# Reading a nanobody interface with a Terriglobus DUF721 protein

Our target is a DUF721 domain-containing protein from Terriglobus, and the sequence may cover just one domain of it. The site combines a largely nonpolar helical surface with neighboring strands and loops.

Target sequence: MQTMRDLLRSVLGDSLSALPPVERLAAAWPVAAGSSIAVHSLVARLEGTVVTVHVADRAWLQQLRSMTPQLRGELSRIARVPLTDILFEYSHD

Starting nanobody: DVQLVESGGGSVQAGGSLRLSCAASGKTSSIVAMGWFRQAPGKEREGVAAGLTLIPMTYYADSVKGRFTVSLDNAENTVYLQMNSLKPEDTALYYCAAAALFGGMYLRPKRYAYWGQGTQVTVSS

In silico complex, binder last:
């Protein structure tokens, strides 16, 4: 049975196909990461195949960095943008 | 552009309920999120609740989880905030806001380009 995340991935992918890659990644980030993470983070930029995510809560940095392979895979799949890495940077508001 | 008009504020006793409404007009097709913020005297404006327009994801401040519910009516370009179990600490000027930028952080005021003028909520003990 298709999960809610898979259904959201499909709807977002089709709806966002005309946007530039960085905007597709930005729209997909809340779905890939979940609301708890996305309330404190956002996609800042894309350079080649490496996306940078700003994180406003320093307490989350170590955990997010440890989750990079999973988050990169989900984000790339939902946004339909090839990624080789996610860089997490602390950014004070 | 986009104009936002809040309604539904007022005074209630602690434990009571209120429902806020915010109608958006203008170029509403660009809106990707709508949210509620509040500001008590002497405090910074803080995010309360927000929802995405394209998918049913919502965000809540920890202080209101389980008591407040945000919902969007895309056909009417209207966002609601149902506020239950109200506390004196919820007393504030409540603002509706709309965002045109994807990405996250939808409880942060910087994400929002469009703002209403606010509706007062007063909760007496």
């Amino acid at each position: 049975m298709q999960t809610m995340r898979d259904l959201l991935r499909s709807v977002l992918g089709d709806s966002l196909s005309a946007l530039p890659p960085v905007e597709r990644l930005a729209a997909a980030w809340p779905v890939a990461a979940g609301s708890s993470i996305a309330v404190h983070s956002l996609v800042a930029r894309l350079e080649g195949t490496v996306v940078t995510v700003h994180v406003a809560d320093r307490a989350w940095l170590q955990q997010l960095r440890s989750m990079t392979p999973q988050l990169r895979g989900e984000l790339s799949r939902i946004a339909r943008v090839p990624l080789t890495d996610i860089l997490f940077e602390y950014s004070h508001d | 552009d986009v104009q936002l008009v809040e309604s539904g504020g007022g005074s209630v006793q602690a434990g009571g309920s209120l429902r806020l409404s915010c109608a958006a007009s203008g170029k509403t097709s660009s809106i990707v999120a709508m949210g509620w913020f509040r500001q008590a005297p002497g405090k910074e404006r803080e995010g309360v609740a927000a929802g995405l327009t394209l998918i049913p994801m919502t965000y809540y401040a920890d202080s209101v989880k389980g008591r407040f519910t945000v919902s969007l009516d895309n056909a009417e370009n209207t966002v609601y905030l149902q506020m239950n179990s109200l506390k004196p600490e919820d007393t504030a000027l409540y603002y509706c806001a709309a965002a045109a930028l994807f990405g996250g952080m939808y409880l942060r005021p910087k994400r929002y380009a469009y703002w209403g003028q606010g509706t007062q909520v007063t909760v007496s003990s």

Every structure and binding effect here is computed, and none is measured. Numbering runs sequentially along each chain, without an antibody numbering scheme. Residues belong to the binder unless marked as the target's.

At the start, CDR2 lies against the target's L8, L12, P30, S35 and V39, while CDR3 forms backbone hydrogen bonds with the target's A26 and A38 and a salt bridge with its D93. We compare each candidate with the working design, the best so far.

## 1. G103->Q

Does G103->Q gain or lose affinity for the target?

Result: It is predicted to lose a great deal, so we keep the starting design. G103, in CDR3, makes a backbone hydrogen bond with the target's A26, whereas the glutamine candidate cannot be placed reliably. Glycine lets backbones approach closely, and a side chain here probably gets in the way.

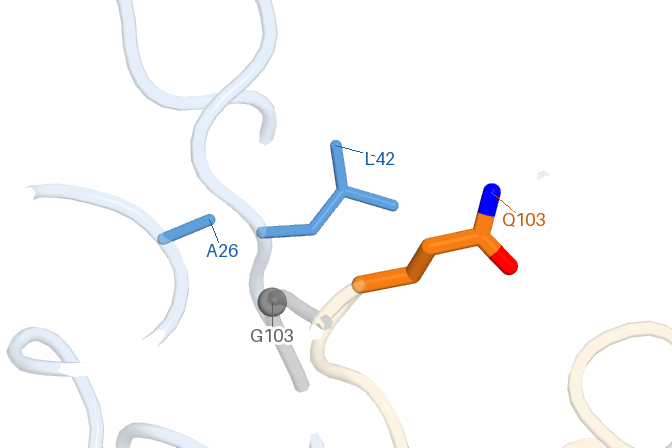
G103->Q beside target A26 and L42, with the old side chain gray, the new one orange and target residues blue. Each close-up shows one of several predicted models, with close polar atoms joined by dashes; the text follows the consensus of the predictions, so the two can differ.

## 2. M105->E and L107->F

Should M105->E and L107->F go forward into affinity maturation?

Result: No; they seem to undermine predicted binding severely. In CDR3, M105 hydrogen-bonds through its backbone to the target's A38 and nestles among its H40, S41, L42 and A56, while L107 meets target V39. The candidate has no dependable binding geometry. Burying a charge at 105 could be costly, but so could extra bulk at 107.

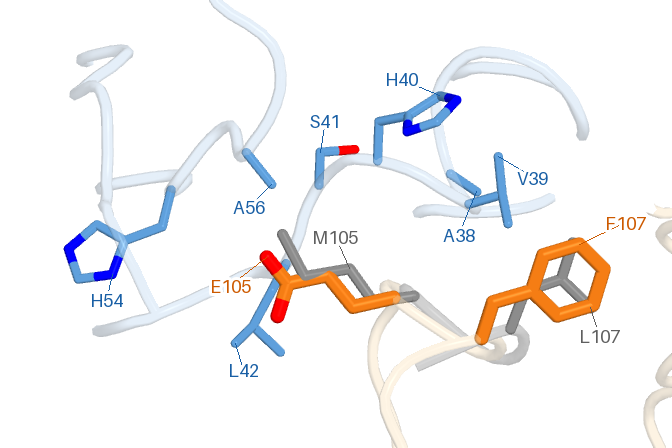
M105->E and L107->F near target A38, V39, H40, S41 and L42.

## 3. L54->P

Is the L54->P candidate going to bind the target worse?

Result: Yes, worse in the prediction, and we set it aside. Neither side chain at this CDR2 position keeps hold of the target. Proline restricts the backbone and may reshape the loop, since P56 now reaches target M4 and M57 reaches target G34. Those added contacts do not explain the loss.

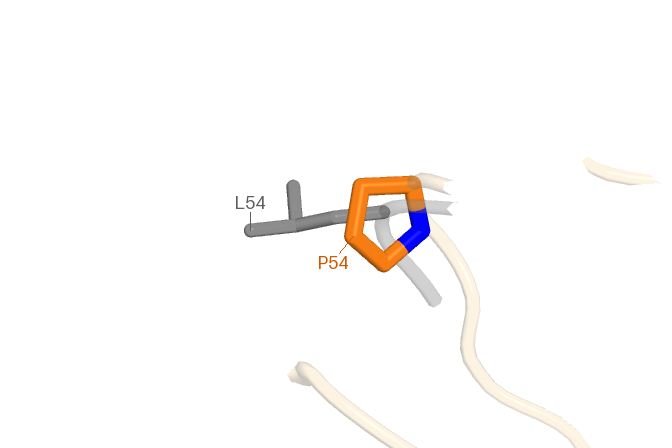
L54->P, with no target residue close enough to be drawn.

## 4. L54->P and Y59->F

Do L54->P and Y59->F together improve recognition of the target?

Result: Yes, predicted recognition improves, and both enter the working design. P54 still makes no lasting contact. In CDR2, Y59 touches target S35 and V39, whereas F59 retains S35, and G103 gains a backbone hydrogen bond with target V43.

Comparison with candidate 3 credits Y59->F, at least when P54 is present. Removing the hydroxyl may let the ring settle more comfortably against the helix.

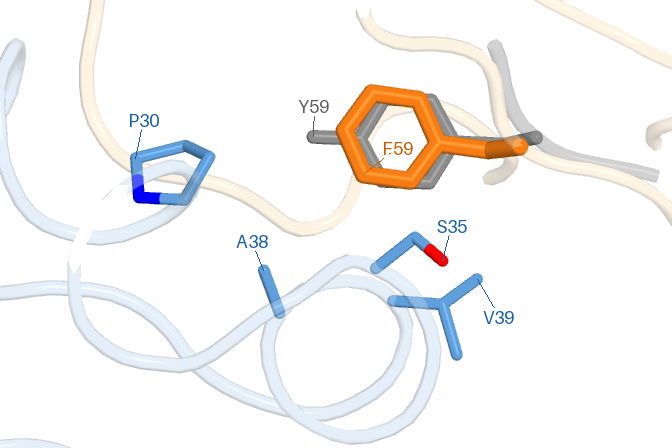
Y59->F near target P30, S35, A38 and V39.

## 5. L107->V

Does L107->V reduce the binder's affinity?

Result: Yes, it reduces the predicted affinity, so L107 stays. Leucine reaches target V39, but the shorter valine does not, and G103 loses its bond to target A26. P54 picks up target L16, apparently without compensating. Reach seems to matter as well as hydrophobicity.

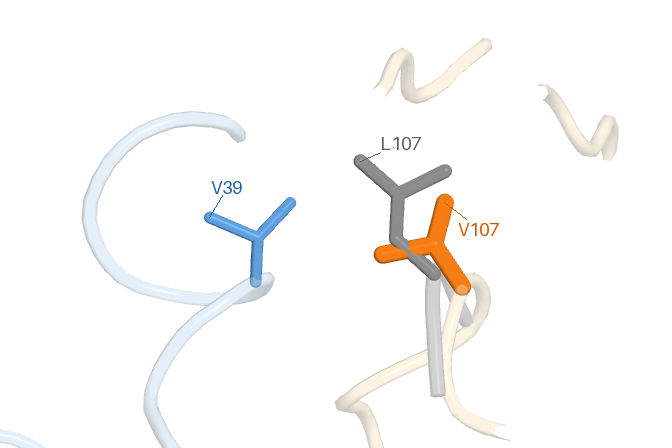
L107->V beside target V39.

## 6. R108->T

Does R108->T gain or lose affinity?

Result: It loses affinity in the model, and we retain R108. In the working design, this CDR3 arginine hydrogen-bonds to the backbone of target D93. Threonine makes no persistent contact, probably because it is too short, and it also lacks a positive charge to complement that acidic residue.

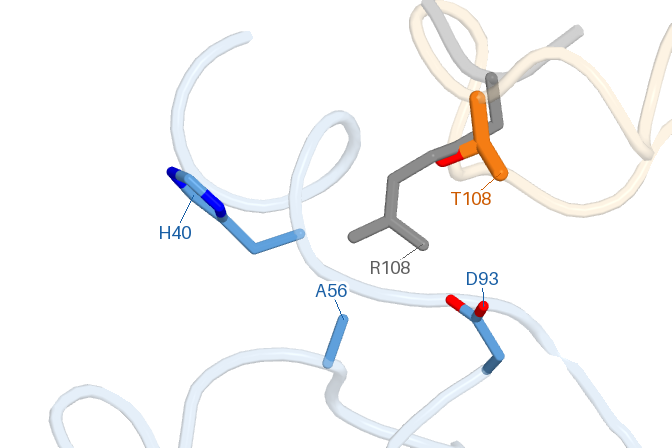
R108->T near target H40, A56 and D93.

## 7. P56->L and R108->T

Should we take P56->L and R108->T forward together?

Result: No; they seem to weaken predicted binding. In CDR2, P56 only grazes target L8, while L56 rests against target M4. T108 again loses the bond to target D93. Since R108->T is unfavorable alone, we learn only that the leucine does not rescue it.

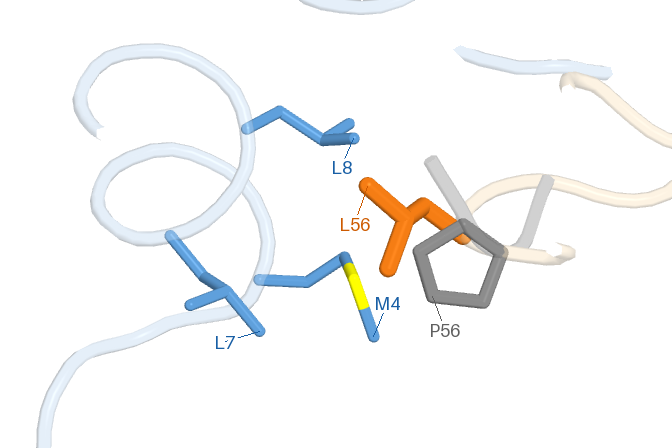
P56->L near target M4, L7 and L8.

## 8. F59->H and M105->V

Is the candidate with F59->H and M105->V going to bind worse?

Result: Yes, far worse by prediction, so neither mutation is kept. F59 normally touches target S35, and M105 now has backbone bonds to target A38 and S41, but the candidate yields no trustworthy complex. Histidine makes the ring more polar, while valine is short and branches near the backbone. Either could be responsible.

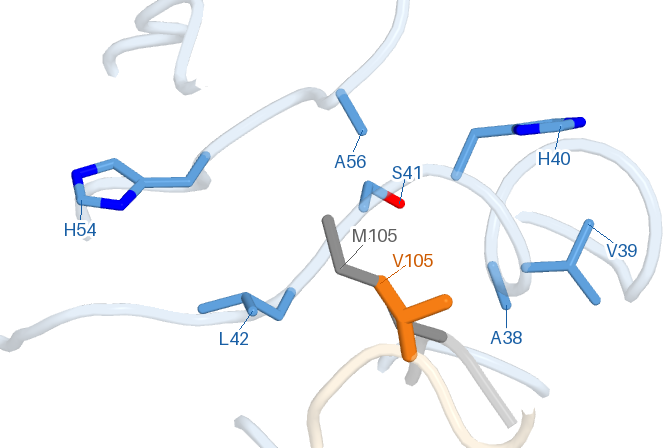
M105->V near target A38, H40, S41, L42 and A56.

## 9. M105->F

Does M105->F confer improved recognition?

Result: No, predicted recognition worsens, and M105 stays. Phenylalanine preserves methionine's backbone bonds and its contacts with target H40, S41, L42 and A56, even adding target D93. However, G103 loses its bond to target A26. The rigid ring may fit only by displacing the nearby loop.

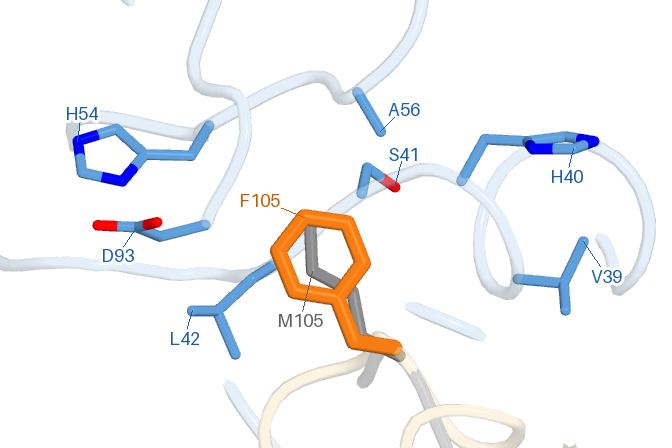
M105->F near target H40, S41, L42, A56 and D93.

## 10. F59->W and Y106->R

Do F59->W and Y106->R reduce affinity?

Result: Yes, the computed loss is large, and we discard the pair. F59 sits against target S35 and Y106, in CDR3, brushes target P30; after mutation, the binding arrangement is uncertain. Tryptophan may crowd the helix, or arginine may remove aromatic support for the loop. We cannot separate the two effects.

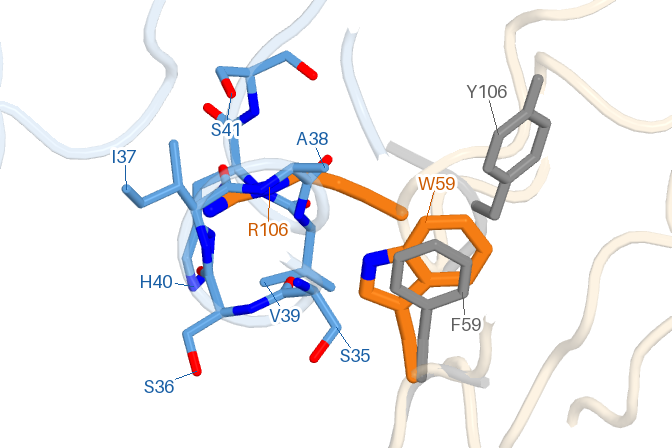
Y106->R and F59->W, laid onto the earlier design's pose, near target S35, S36, A38 and V39.

## 11. Y106->F and R111->M

Does combining Y106->F with R111->M gain or lose affinity?

Result: It is expected to lose heavily, and the working design stands. Y106 has only a glancing contact with target P30, while R111, also in CDR3, leans on target L42. No convincing complex emerges for the candidate. Both mutations remove polar groups that might organize the loop, though the contacts do not establish a cause.

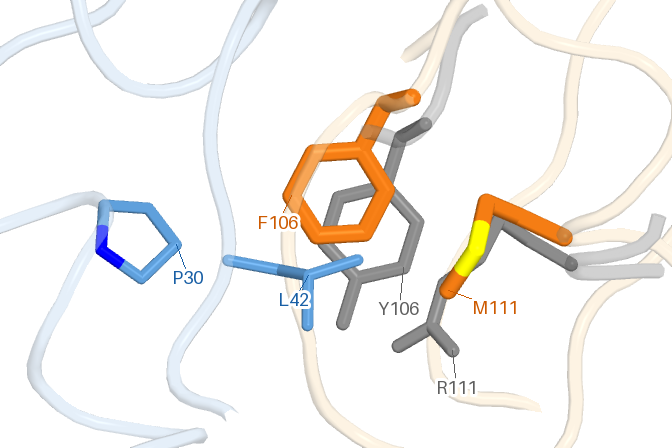
Y106->F and R111->M near target P30 and L42.

## 12. G103->S and G104->Y

Should G103->S and G104->Y enter the next round?

Result: No; predicted binding suffers badly. G103 bonds to the backbones of target A26 and V43, and G104 skims target P30, A38, S41 and L42. With both replaced, the binder has no reliable placement. This stretch of CDR3 probably needs glycine's small size or flexibility, although either mutation might cause the loss.

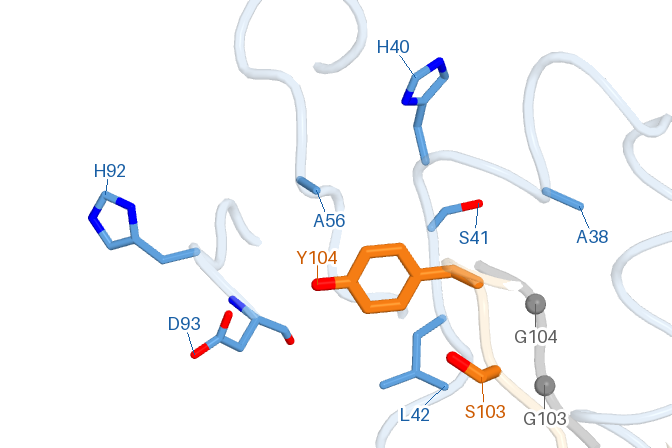
G104->Y and G103->S near target A38, H40, S41 and L42.

## 13. L52->Y

Is the L52->Y candidate going to bind worse?

Result: No, it is predicted to bind better and becomes the working design. In CDR2, L52 hardly reaches target P30. Tyrosine lies against target A27 and P30 and hydrogen-bonds to the A27 backbone, suggesting that a longer ring with a polar tip suits this helix.

CDR3 adjusts too. L101 gains target E23 and A27, and Y106 gains target P30, while F102 loses target A26 and A27 and G103 loses its A26 bond.

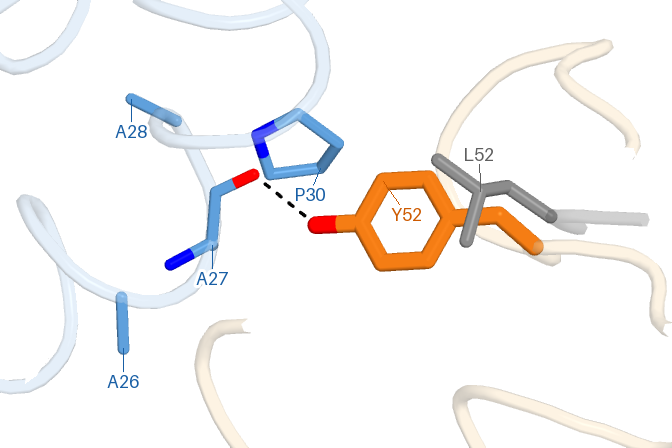
L52->Y beside target A26, A27, A28 and P30.

## 14. G103->D

Does G103->D improve recognition?

Result: No, modelled recognition worsens sharply, so G103 remains. Glycine bonds to the backbone of target V43, but the aspartate candidate finds no credible placement. Neutral glutamine also fares badly here, which suggests a shortage of room, perhaps compounded by burying a charge.

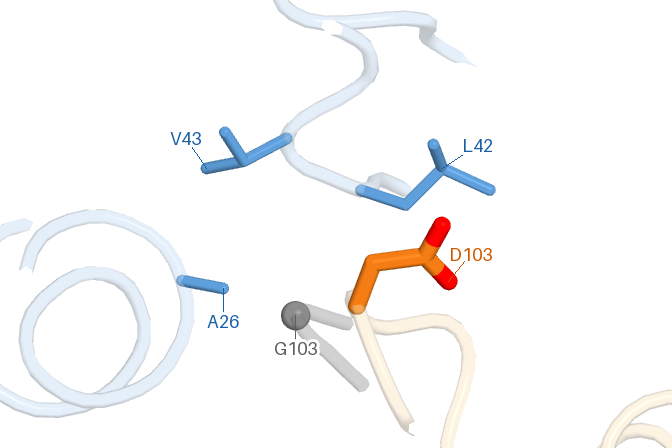
G103->D near target A26, L42 and V43.

## 15. L101->R

Does L101->R reduce affinity?

Result: No, it raises predicted affinity greatly, and R101 joins the working design. L101, in CDR3, touches target E23 and A27, yet arginine has no stable target partner. Elsewhere, I55 gains target M4 and L7, and F102 gains target L19. Y106 releases target P30 and A38, and K110 releases target D93.

The benefit may come from letting the loops reseat on nonpolar surface. Attraction to target E23 is conceivable, but no salt bridge appears.

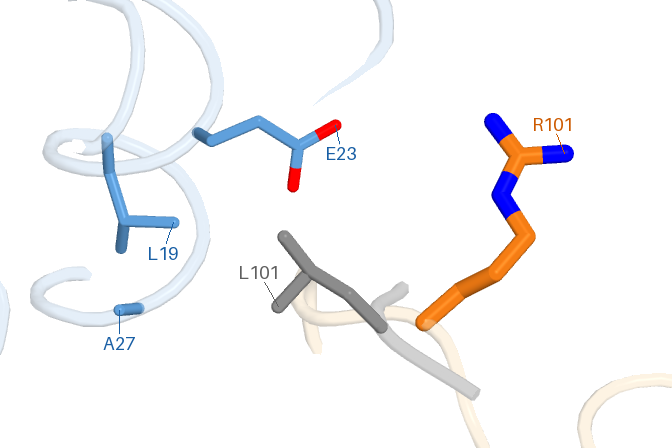
L101->R near target L19, E23 and A27.

## 16. G103->A and R111->K

Do G103->A and R111->K gain or lose affinity?

Result: They lose substantially in the prediction and are dropped. In the working design, G103 again bonds to both target A26 and V43; alanine leaves only faint contacts. K111 loosens arginine's contact with target L42, and I55 loses target M4 and L7. Even a methyl group may be too much at 103, though the lysine could contribute.

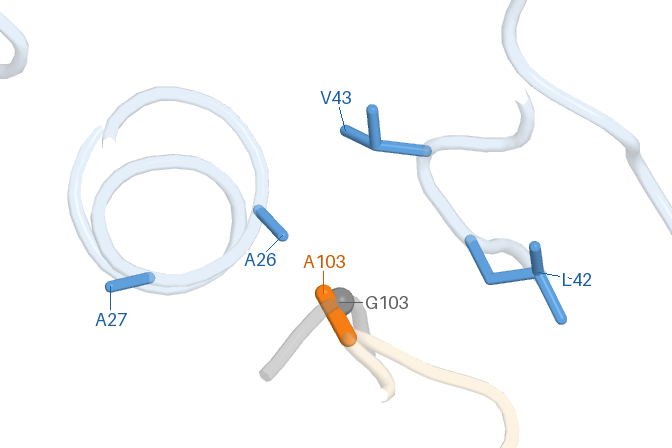
G103->A near target A26, A27, L42 and V43.

## 17. F102->M

Should F102->M go forward?

Result: No; it seems to undermine predicted binding severely. Both side chains at this CDR3 position touch target L19, A26 and A27. I55 trades target M4 and L7 for L12, while Y52 gains target A27 and M105 gains target V55. The local contacts do not explain so large a loss, but a rigid ring may position the binder better than flexible methionine.

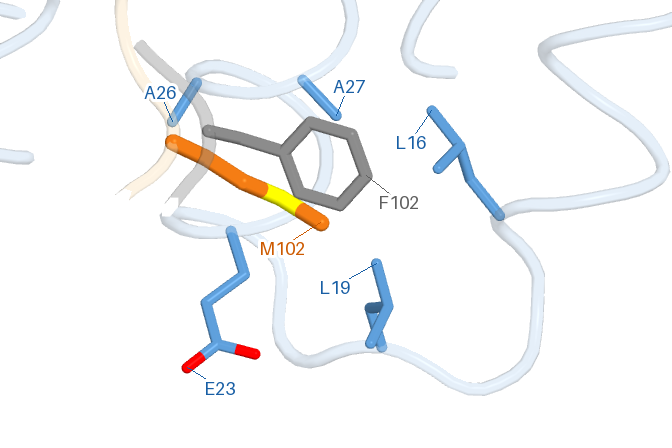
F102->M near target L19, E23, A26 and A27.

## 18. Y52->S and G103->I

Is the candidate with Y52->S and G103->I going to bind worse?

Result: Yes, much worse in the model, so we keep neither. S52 gives up tyrosine's bond to target A27 and contact with target P30, while I103 gives up the bonds to target A26 and V43. I55 slides from target M4, L7 and L8 to L16, F102 gains target E23, and Y106 gains target P30. Two apparent anchors vanish together, so we cannot apportion the loss.

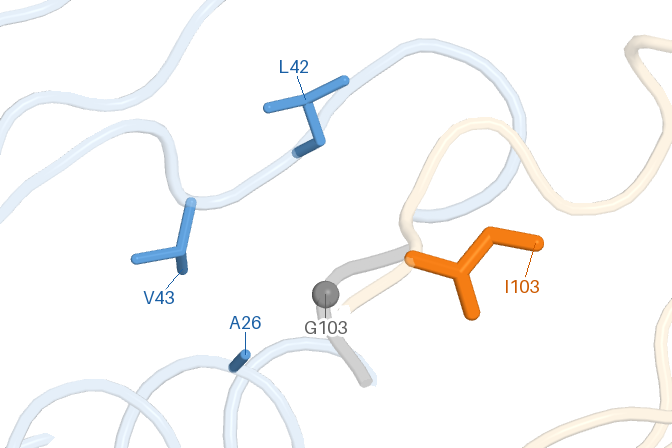
G103->I near target A26, L42 and V43.

## 19. M105->L

Does M105->L confer improved recognition?

Result: No; predicted recognition is about the same, and we retain M105. Leucine keeps the backbone bonds to target A38 and S41 and the contacts with target H40, S41 and L42, losing only A56. A similarly sized aliphatic side chain appears sufficient.

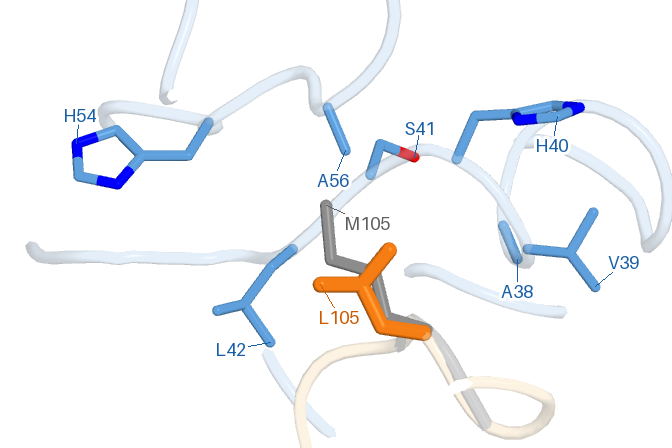
M105->L near target A38, H40, S41, L42 and A56.

## What does this target want from a binder?

The best design is candidate 15, carrying L52->Y, L54->P, Y59->F and L101->R. It is predicted to bind far better than the start, with a confidently modelled interface.

Final nanobody: DVQLVESGGGSVQAGGSLRLSCAASGKTSSIVAMGWFRQAPGKEREGVAAGYTPIPMTFYADSVKGRFTVSLDNAENTVYLQMNSLKPEDTALYYCAAAARFGGMYLRPKRYAYWGQGTQVTVSS

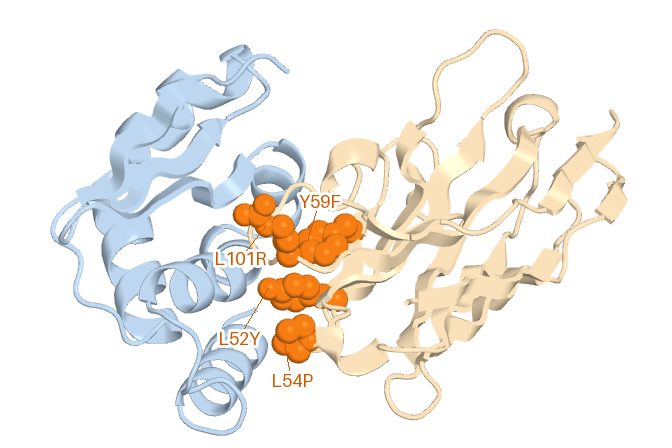
The whole final complex, with the target pale blue, the binder pale orange and side chains that differ from the start as orange spheres.

In CDR2, the predictions favor a mostly nonpolar face. Y52 supplies a ring against target P30 and a hydrogen bond to the target A27 backbone. I55 covers target M4, L7, L8 and V31, while M57 and F59 lie around target P30 and S35. P54 meets target L16, but is favored only in company with F59.

In CDR3, they favor aromatic F102 against target L19, A26 and A27, and glycine at 103 for backbone bonds to target A26 and V43. Position 105 suits methionine or leucine, with its backbone bonded to target A38 and S41. L107 provides the reach to target V39, R108 forms a salt bridge with target D93, and R111 rests on target L42. Arginine is preferred to leucine at 101, apparently indirectly.

The predictions argue against adding a side chain at 103, replacing the ring at 102 with methionine, putting phenylalanine at 105, or shortening 107 or 108. Above all, they favor preserving the close backbone fit of CDR3, since extra contacts alone do not guarantee better predicted binding.